# A Nanobody Meets a Hydrogenase Maturation Protease

Our target is a hydrogenase maturation protease from Actinomycetes. The site we're looking at is a stretch of β-strand, flanked by a loop and helical residues, where hydrophobic side chains sit among acidic ones.

Here is the target: MADGVLVAGVGNLFLGDDGFGPEVVRQLLLAEDLPPRVRVVDYGIRGMHLAYDLLAGYEALVLVDAYPGDGPPGRLTLLEVGAEHLGTGEFDAHGMNPASMLANLDQLGGTLPVTYIVGCTPAGVEEGIGLSEAVAAAVPHAVDAVRTLVRRLVPAEPAEPRSS

And here is our starting nanobody: DVQLVESGGGLVQPGGSLRLSCAASGRTVSRYALGWFRQAPGKEREFIGAISASGGSKYYALSEKGRFTISRDNSKNTLYLQMNSLRPEDTAVYYCAAAREFSKFFERDVAYWGQGTLVTVSS

Predicted structure:
């Protein structure tokens, strides 16, 4: 039984802005400044690997994904997913969404934990490596948003000096 | 049929906090998703966040970096916006809004608007 939060970057790096999730996760991994109980993984398009890892029983899942939304390319949003919206197709962007993951997880006998989605509105997802200017500019802000969220979800042990 | 009345606006110093309320009434209000927008002087109205009819799902624009929290109390039919670490750029008229579908909480799909409450962040 895993304890804590799984941060999952999802998306296809070869489809333009669909690489948003993987890129945010890459930057989170390079910084190495998250609480100990936060695991960060780039799943790409490997939905069954994500579903398998969720069998460990995390307290929360934070998905980082590009998907259509209201507003201009690069707009960031946070969705806290309630039970009534699990299994719908409403937040599907390019094949890796809570409904698809729930279906995979059901096949494995698991349940989806409390789920958050940090989303970015893409400009384009045509073939090609690299984020559009608007989405690339959003990546640092998405990294900050994920940091803020996970620190709220898993209050860290004080890292301050202790007399021990 | 749905009526929305905001309250709690006012003058606050930078760094301060403010809690906005929206009293929602009407026979069908419990079936609506509720949300907040704001409009700064000279700017277009912008989405802040929304909460599902049940209160189980929330959706935020992340420009605020987690400084704002939306909630609702269905026993009182009241929507709240908690705003922390306020900055002068948060100065705006804040609007309560109701829409039939949580997943499509876009300005063009809002069915009912409140009158707005002015928040001024200034020293």
């Amino acid at each position: 039984m895993a304890d804590g939060v799984l941060v999952a970057g999802v998306g296809n790096l070869f489809l333009g802005d669909d690489g948003f999730g993987p890129e945010v996760v890459r930057q989170l991994l390079l910084a190495e400044d998250l609480p100990p109980r936060v695991r960060v993984v780039d799943y790409g398009i490997r939905g069954m690997h994500l579903a398998y890892d969720l069998l460990a029983g995390y307290e929360a899942l934070v998905l980082v994904d590009a998907y259509p939304g209201d507003g201009p390319p690069g707009r960031l949003t946070l969705l806290e997913v309630g039970a009534e919206h699990l299994g719908t197709g409403e937040f599907d962007a390019h094949g890796m969404n809570p409904a698809s993951m729930l279906a995979n997880l059901d096949q494995l006998g698991g349940t989806l934990p409390v789920t958050y989605i940090v989303g970015c509105t893409p400009a384009g997802v045509e073939e090609g490596i690299g984020l559009s200017e608007a989405v690339a500019a959003a990546v640092p802000h998405a990294v900050d948003a994920v940091r803020t969220l996970v620190r709220r979800l898993v209050p860290a042990e004080p890292a301050e000096p202790r007399s021990s | 049929d749905v009526q929305l009345v905001e309250s709690g606006g006012g003058l606050v110093q930078p760094g301060g906090s403010l809690r906005l309320s929206c009293a929602a009434s009407g026979r069908t209000v419990s079936r609506y998703a509720l949300g907040w927008f704001r409009q700064a002087p000279g700017k277009e109205r912008e989405f802040i966040g929304a909460i599902s009819a049940s209160g189980g799902s929330k959706y935020y624009a992340l420009s605020e970096k987690g400084r704002f929290t939306i909630s609702r109390d269905n026993s009182k039919n009241t929507l709240y916006l908690q705003m922390n670490s306020l900055r002068p750029e948060d100065t705006a008229v804040y609007y309560c809004a109701a829409a039939r579908e949580f997943s499509k909480f876009f300005e063009r799909d809002v069915a009912y608007w409140g009158q707005g409450t002015l928040v001024t962040v200034s020293s």

Every structure and binding change I describe is a computational prediction rather than an observation. Numbering runs sequentially along each chain, without an antibody scheme. Mutations are always in the binder, and each mutant is built on and compared with the best design so far, which I'll call the template.

## CDR2 and its CDR3 neighbours

We begin with Ser52→Phe, and the predicted consequence is greatly weakened binding. This CDR2 serine only grazes the target's His85, and with phenylalanine no reliable complex emerges. I suspect there is too little room for a ring.

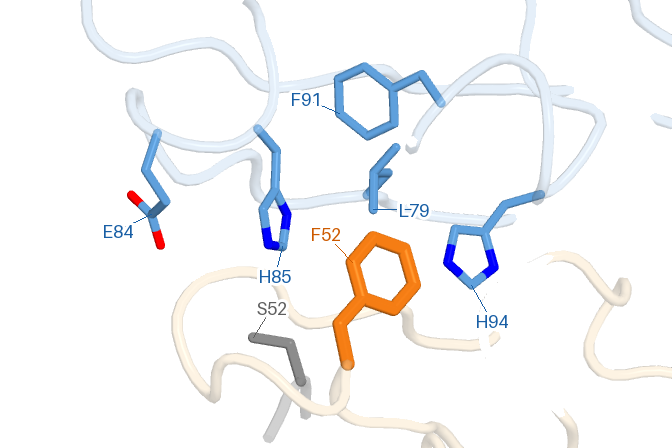
Ser52→Phe, with the old side chain gray, the new one orange, and target residues including Glu84 and His85 blue. Dashes in these pictures mark polar contacts in a single prediction; only those that persist from model to model count as bonds in the text.

If I had to sum up the prediction for Lys58→His/Tyr59→Leu/Phe102→Leu, it'd be much worse. In the template, Lys58 pairs backbones with target Glu80, Tyr59 rests on target Thr77 and Leu79, and CDR3's Phe102 also covers Leu79. The mutant has no convincing placement, and we can't apportion the blame.

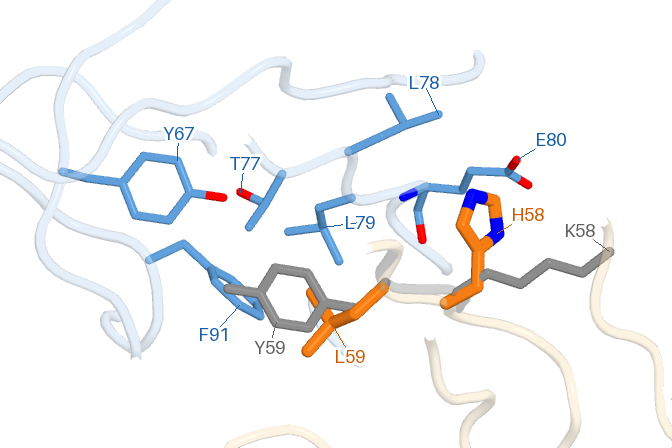
Tyr59→Leu and Lys58→His, overlaid on the template pose near target Thr77, Leu79 and Glu80.

With the template as our baseline, Gly56→Arg lowers predicted affinity. The glycine skims target Glu80, Val81, Gly82 and Glu84, while arginine forms a salt bridge to Glu84. Perhaps that charge pair cannot repay the loss of glycine's backbone freedom.

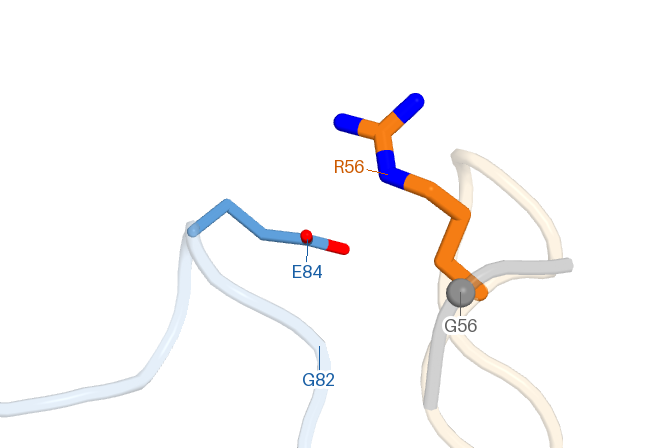
Gly56→Arg beside target Gly82 and Glu84.

The computed consequence of Ser57→Lys/Tyr59→His/Ser103→Asn is far weaker binding. Ser57 ordinarily hydrogen-bonds to the target's Gly82 backbone and His85, Tyr59 covers the strand, and Ser103 meets target Glu90. No dependable pose remains. A long lysine may not reproduce serine's short-range bonds, though any of the three could be responsible.

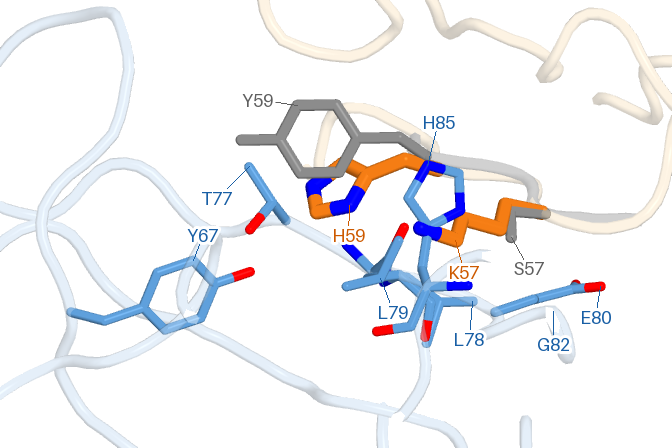
Tyr59→His and Ser57→Lys, overlaid on the template pose near target Leu79, Gly82 and His85.

My summary of Phe102→His, as modelled, is much worse. Phenylalanine lies against target Leu79, and histidine alone leaves the binding mode uncertain. I infer that this spot needs a nonpolar ring face, which the smaller, polar imidazole supplies poorly.

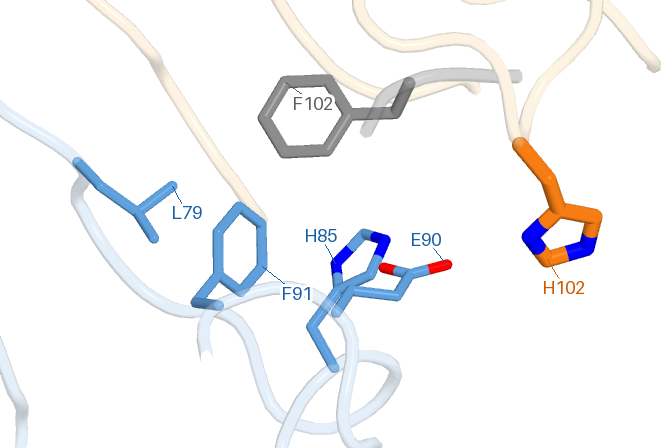
Phe102→His, overlaid on the template pose near target Leu79, His85 and Phe91.

## The periphery and the target strand

Relative to the template, Arg31→Thr/Ala99→Leu/Glu107→Arg reduces expected affinity. Positions 31, in CDR1, and 99, in CDR3, make no lasting contact before or after, while position 107 loses a light touch on target Asp70. The binder shifts and its Tyr59 leaves target Thr77, so the harm may be indirect.

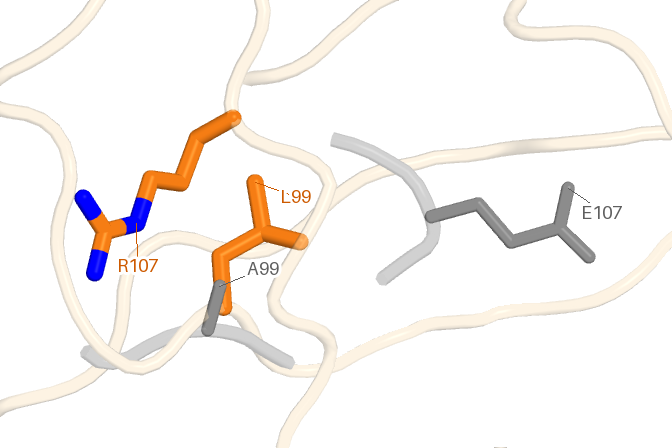
Glu107→Arg and Ala99→Leu in the mutant's pose, with no target residue close enough to draw.

For Lys58→Trp, the predicted consequence is roughly preserved binding. The backbone bond and packing move from target Glu80 to Gly82 as the nanobody shifts. Its gains include a salt bridge from Glu44 to target Arg75, but its Tyr60 and Leu62 lose their backbone bonds to the strand. The trade looks even, and we keep lysine.

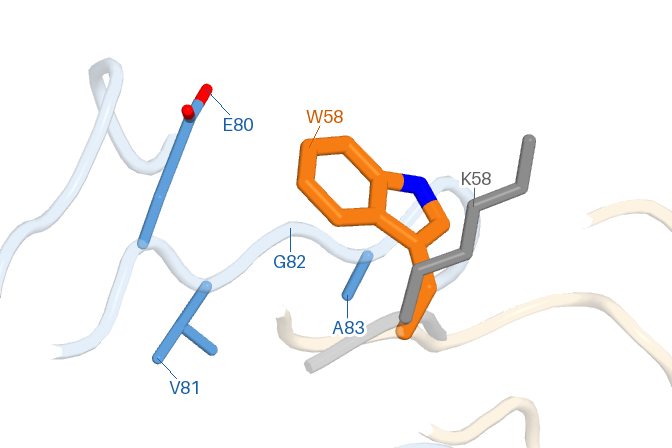
Lys58→Trp in the mutant's pose, along target Glu80 through Ala83.

In brief, Ser54→Asn/Lys58→Met/Ser103→Arg is computed to be much worse. The original residues engage target Glu84, Glu80 and Glu90, respectively, and the mutant cannot be placed with confidence. With three contact points altered together, the cause stays open.

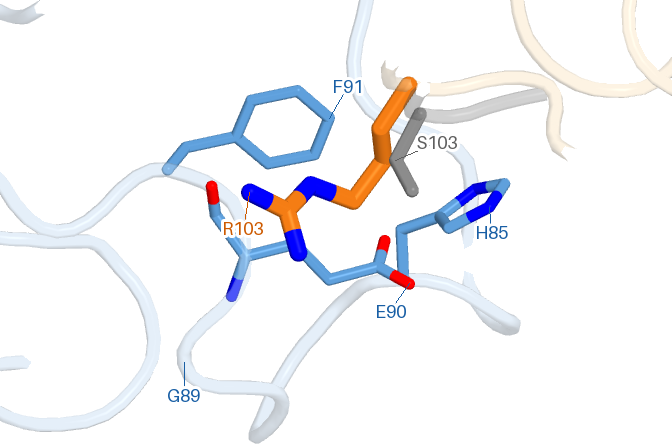
Ser103→Arg, overlaid on the template pose near target Glu90 and Phe91.

Against the template, Lys58→Asn sharply lowers predicted affinity, leaving no trustworthy pose. Asparagine could in principle make the same backbone bond to target Glu80, so lysine's side chain probably matters, perhaps through its long packing surface.

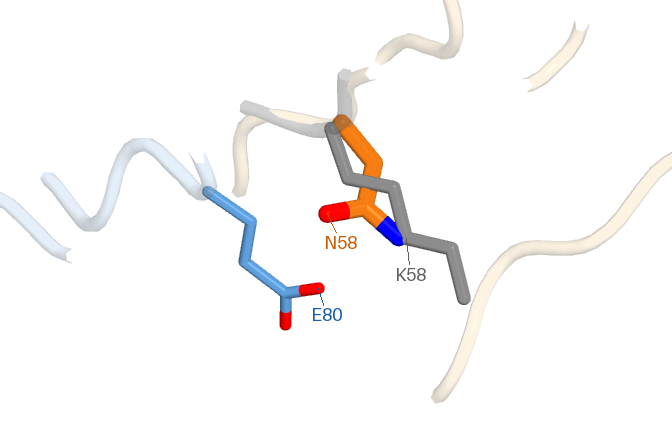
Lys58→Asn, overlaid on the template pose beside target Glu80.

The modelled consequence of Phe106→Leu is essentially unchanged binding. Either side chain at this CDR3 position leans on target Asp70, suggesting that aromaticity is dispensable here. The template keeps phenylalanine.

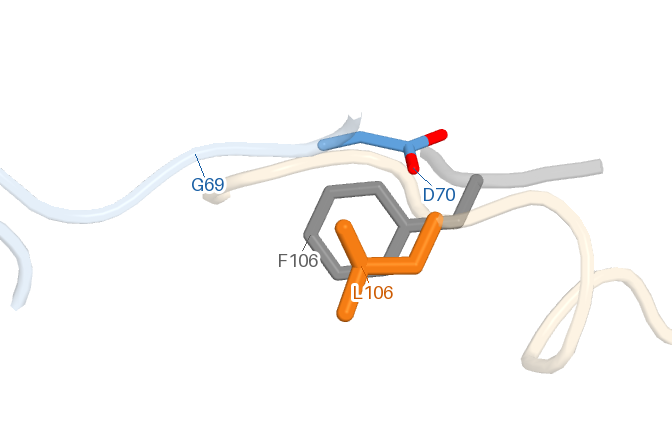
Phe106→Leu beside target Gly69 and Asp70.

If I sum up Lys58→His on its own, the prediction is much worse. Lysine's contact with target Glu80 gives way to an uncertain pose. Lost charge can't be the whole story, since neutral tryptophan is tolerated; histidine and asparagine may simply offer too little nonpolar surface.

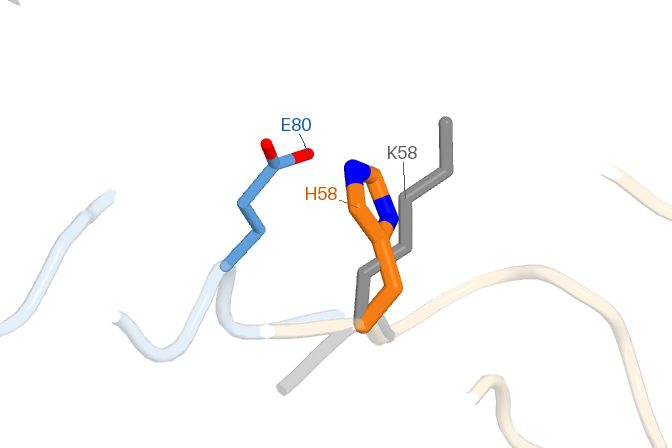
Lys58→His, overlaid on the template pose beside target Glu80.

## CDR3 and the target loop

Taking the template as baseline, Ala99→Gly/Glu101→Ser/Lys104→Pro raises predicted affinity. None of the old residues holds a steady contact, but Pro104 now meets target Gly69, and the binder's Ser103 reaches target Leu79. Proline may stiffen CDR3 in a useful shape, although I can't credit it separately. All three mutations enter the template.

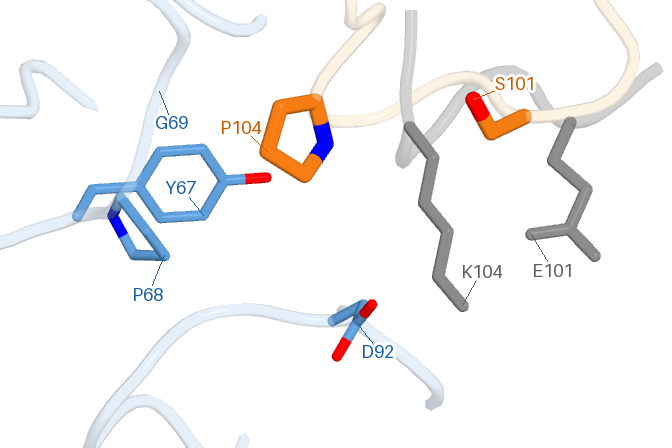
Lys104→Pro and Glu101→Ser in the mutant's pose, near target Tyr67, Pro68 and Gly69.

The expected consequence of Lys58→Met/Phe102→Tyr/Ser103→Asn is severely weakened binding. In this template, Lys58 still holds target Glu80, Phe102 covers target Leu79 and His85, and Ser103 hydrogen-bonds to target Tyr67. The mutant finds no settled arrangement. Added polarity at 102 would fit the histidine result, but it isn't isolated here.

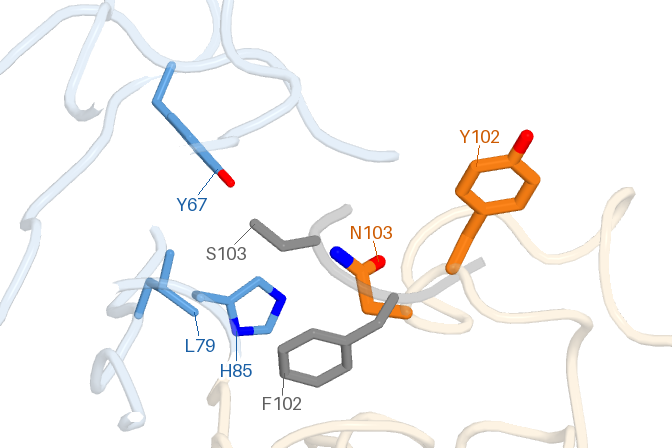
Ser103→Asn and Phe102→Tyr, overlaid on the template pose near target Tyr67, Leu79 and His85.

In a word, the prediction for Val110→Ala is better. Neither residue steadily touches the target, so the smaller side chain may let CDR3 resettle. The binder's Pro104 gains a backbone bond to target Asp70, its Phe105 meets Gly69 and its Tyr60 packs against Leu78, while its Ser103 and Phe106 give up contacts. We carry alanine forward.

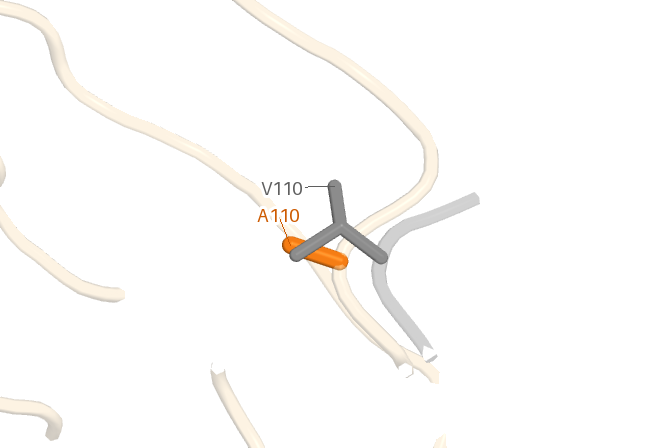
Val110→Ala, with no target residue close enough to draw.

Compared with that template, Ser103→Gly increases computed affinity. By now the serine has no persistent contact, and glycine merely brushes target Phe91. Over in CDR2, Ser57 gains a hydrogen bond to target Glu84. The local contacts explain little, though glycine may ease the turn before proline. It joins the template.

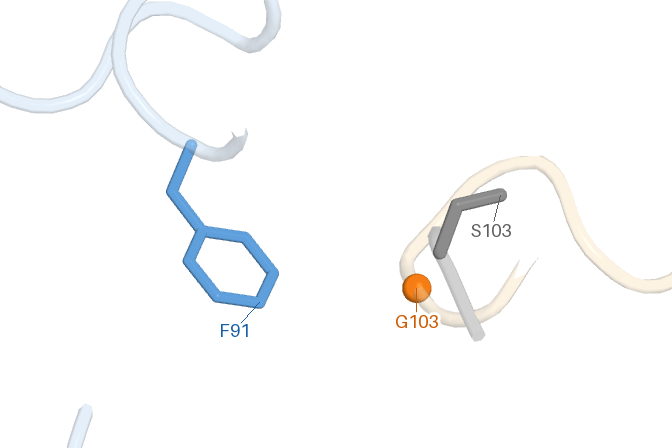
Ser103→Gly beside target Phe91.

## Around the target's helical residues

For Ser52→Arg/Lys58→His/Tyr59→Gln, the predicted consequence is much weaker binding. Ser52 now hydrogen-bonds to target Glu84, Lys58 pairs with target Glu80, and Tyr59 spans target Tyr67, Thr77 and Leu79. No credible complex survives the changes. Histidine at 58 is damaging alone in the starting design and might suffice here.

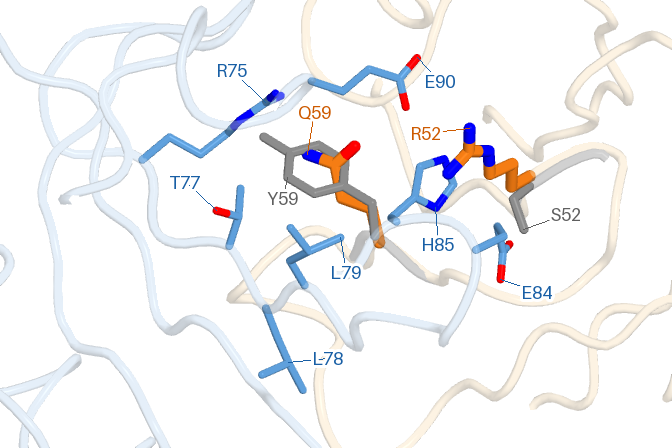
Ser52→Arg and Tyr59→Gln, overlaid on the template pose near target Thr77, Leu79 and Glu84.

I'd sum up Gly103→Ser/Pro104→Lys/Ala110→Val as much worse in the model. These reversions let Ser103 touch target Glu90 and Phe91, but Lys104 loses proline's packing against target Tyr67 and Phe91 and its backbone bond to Asp70. The binder's Phe105 also leaves target Pro68 and Gly69 as Phe106 returns to that loop. Apparently Gly99 and Ser101 cannot sustain the improved fit by themselves.

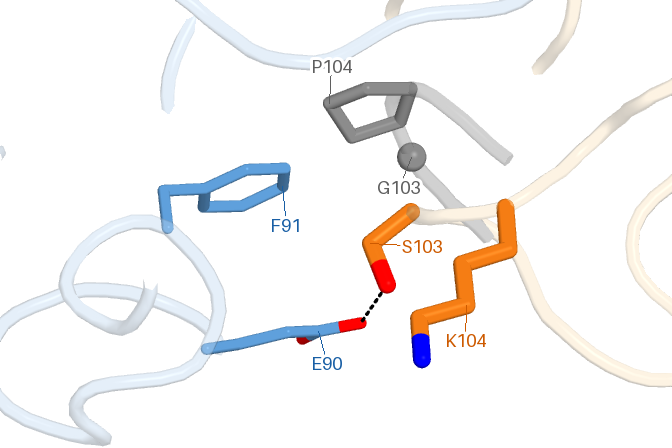
Pro104→Lys and Gly103→Ser in the mutant's pose, near target Glu90 and Phe91.

## The whole interface

Our best design carries Ala99→Gly/Glu101→Ser/Ser103→Gly/Lys104→Pro/Val110→Ala, all in CDR3. It is predicted to bind far better than the start, with a confidently modelled interface.

Here is its sequence: DVQLVESGGGLVQPGGSLRLSCAASGRTVSRYALGWFRQAPGKEREFIGAISASGGSKYYALSEKGRFTISRDNSKNTLYLQMNSLRPEDTAVYYCAAGRSFGPFFERDAAYWGQGTLVTVSS

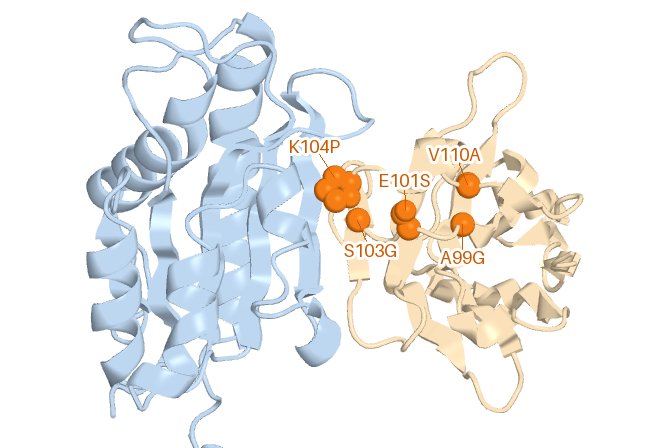
The final complex, with the target pale blue, the binder pale orange, and side chains differing from the start as orange spheres.

So what does this target want? The predictions favor backbone pairing along its strand, with binder Lys58, Tyr60 and Leu62 meeting target Glu80, Leu78 and Leu76. They favor small hydrogen-bonding serines at binder positions 52, 54 and 57, facing target Glu84, and the rings of binder Tyr59 and Phe102 over target Leu79.

In CDR3, they favor glycine at 103, proline at 104 and alanine at 110. In that setting, the binder's Phe105 covers the target loop, and its Glu107 and Arg108 form salt bridges to target Arg75 and Asp70, respectively.

They argue against bulk at binder position 52, arginine at 56, shorter polar residues at 58 and histidine at 102. The approach they support is to preserve CDR2's fit to the strand and adjust the shape of CDR3 beside it.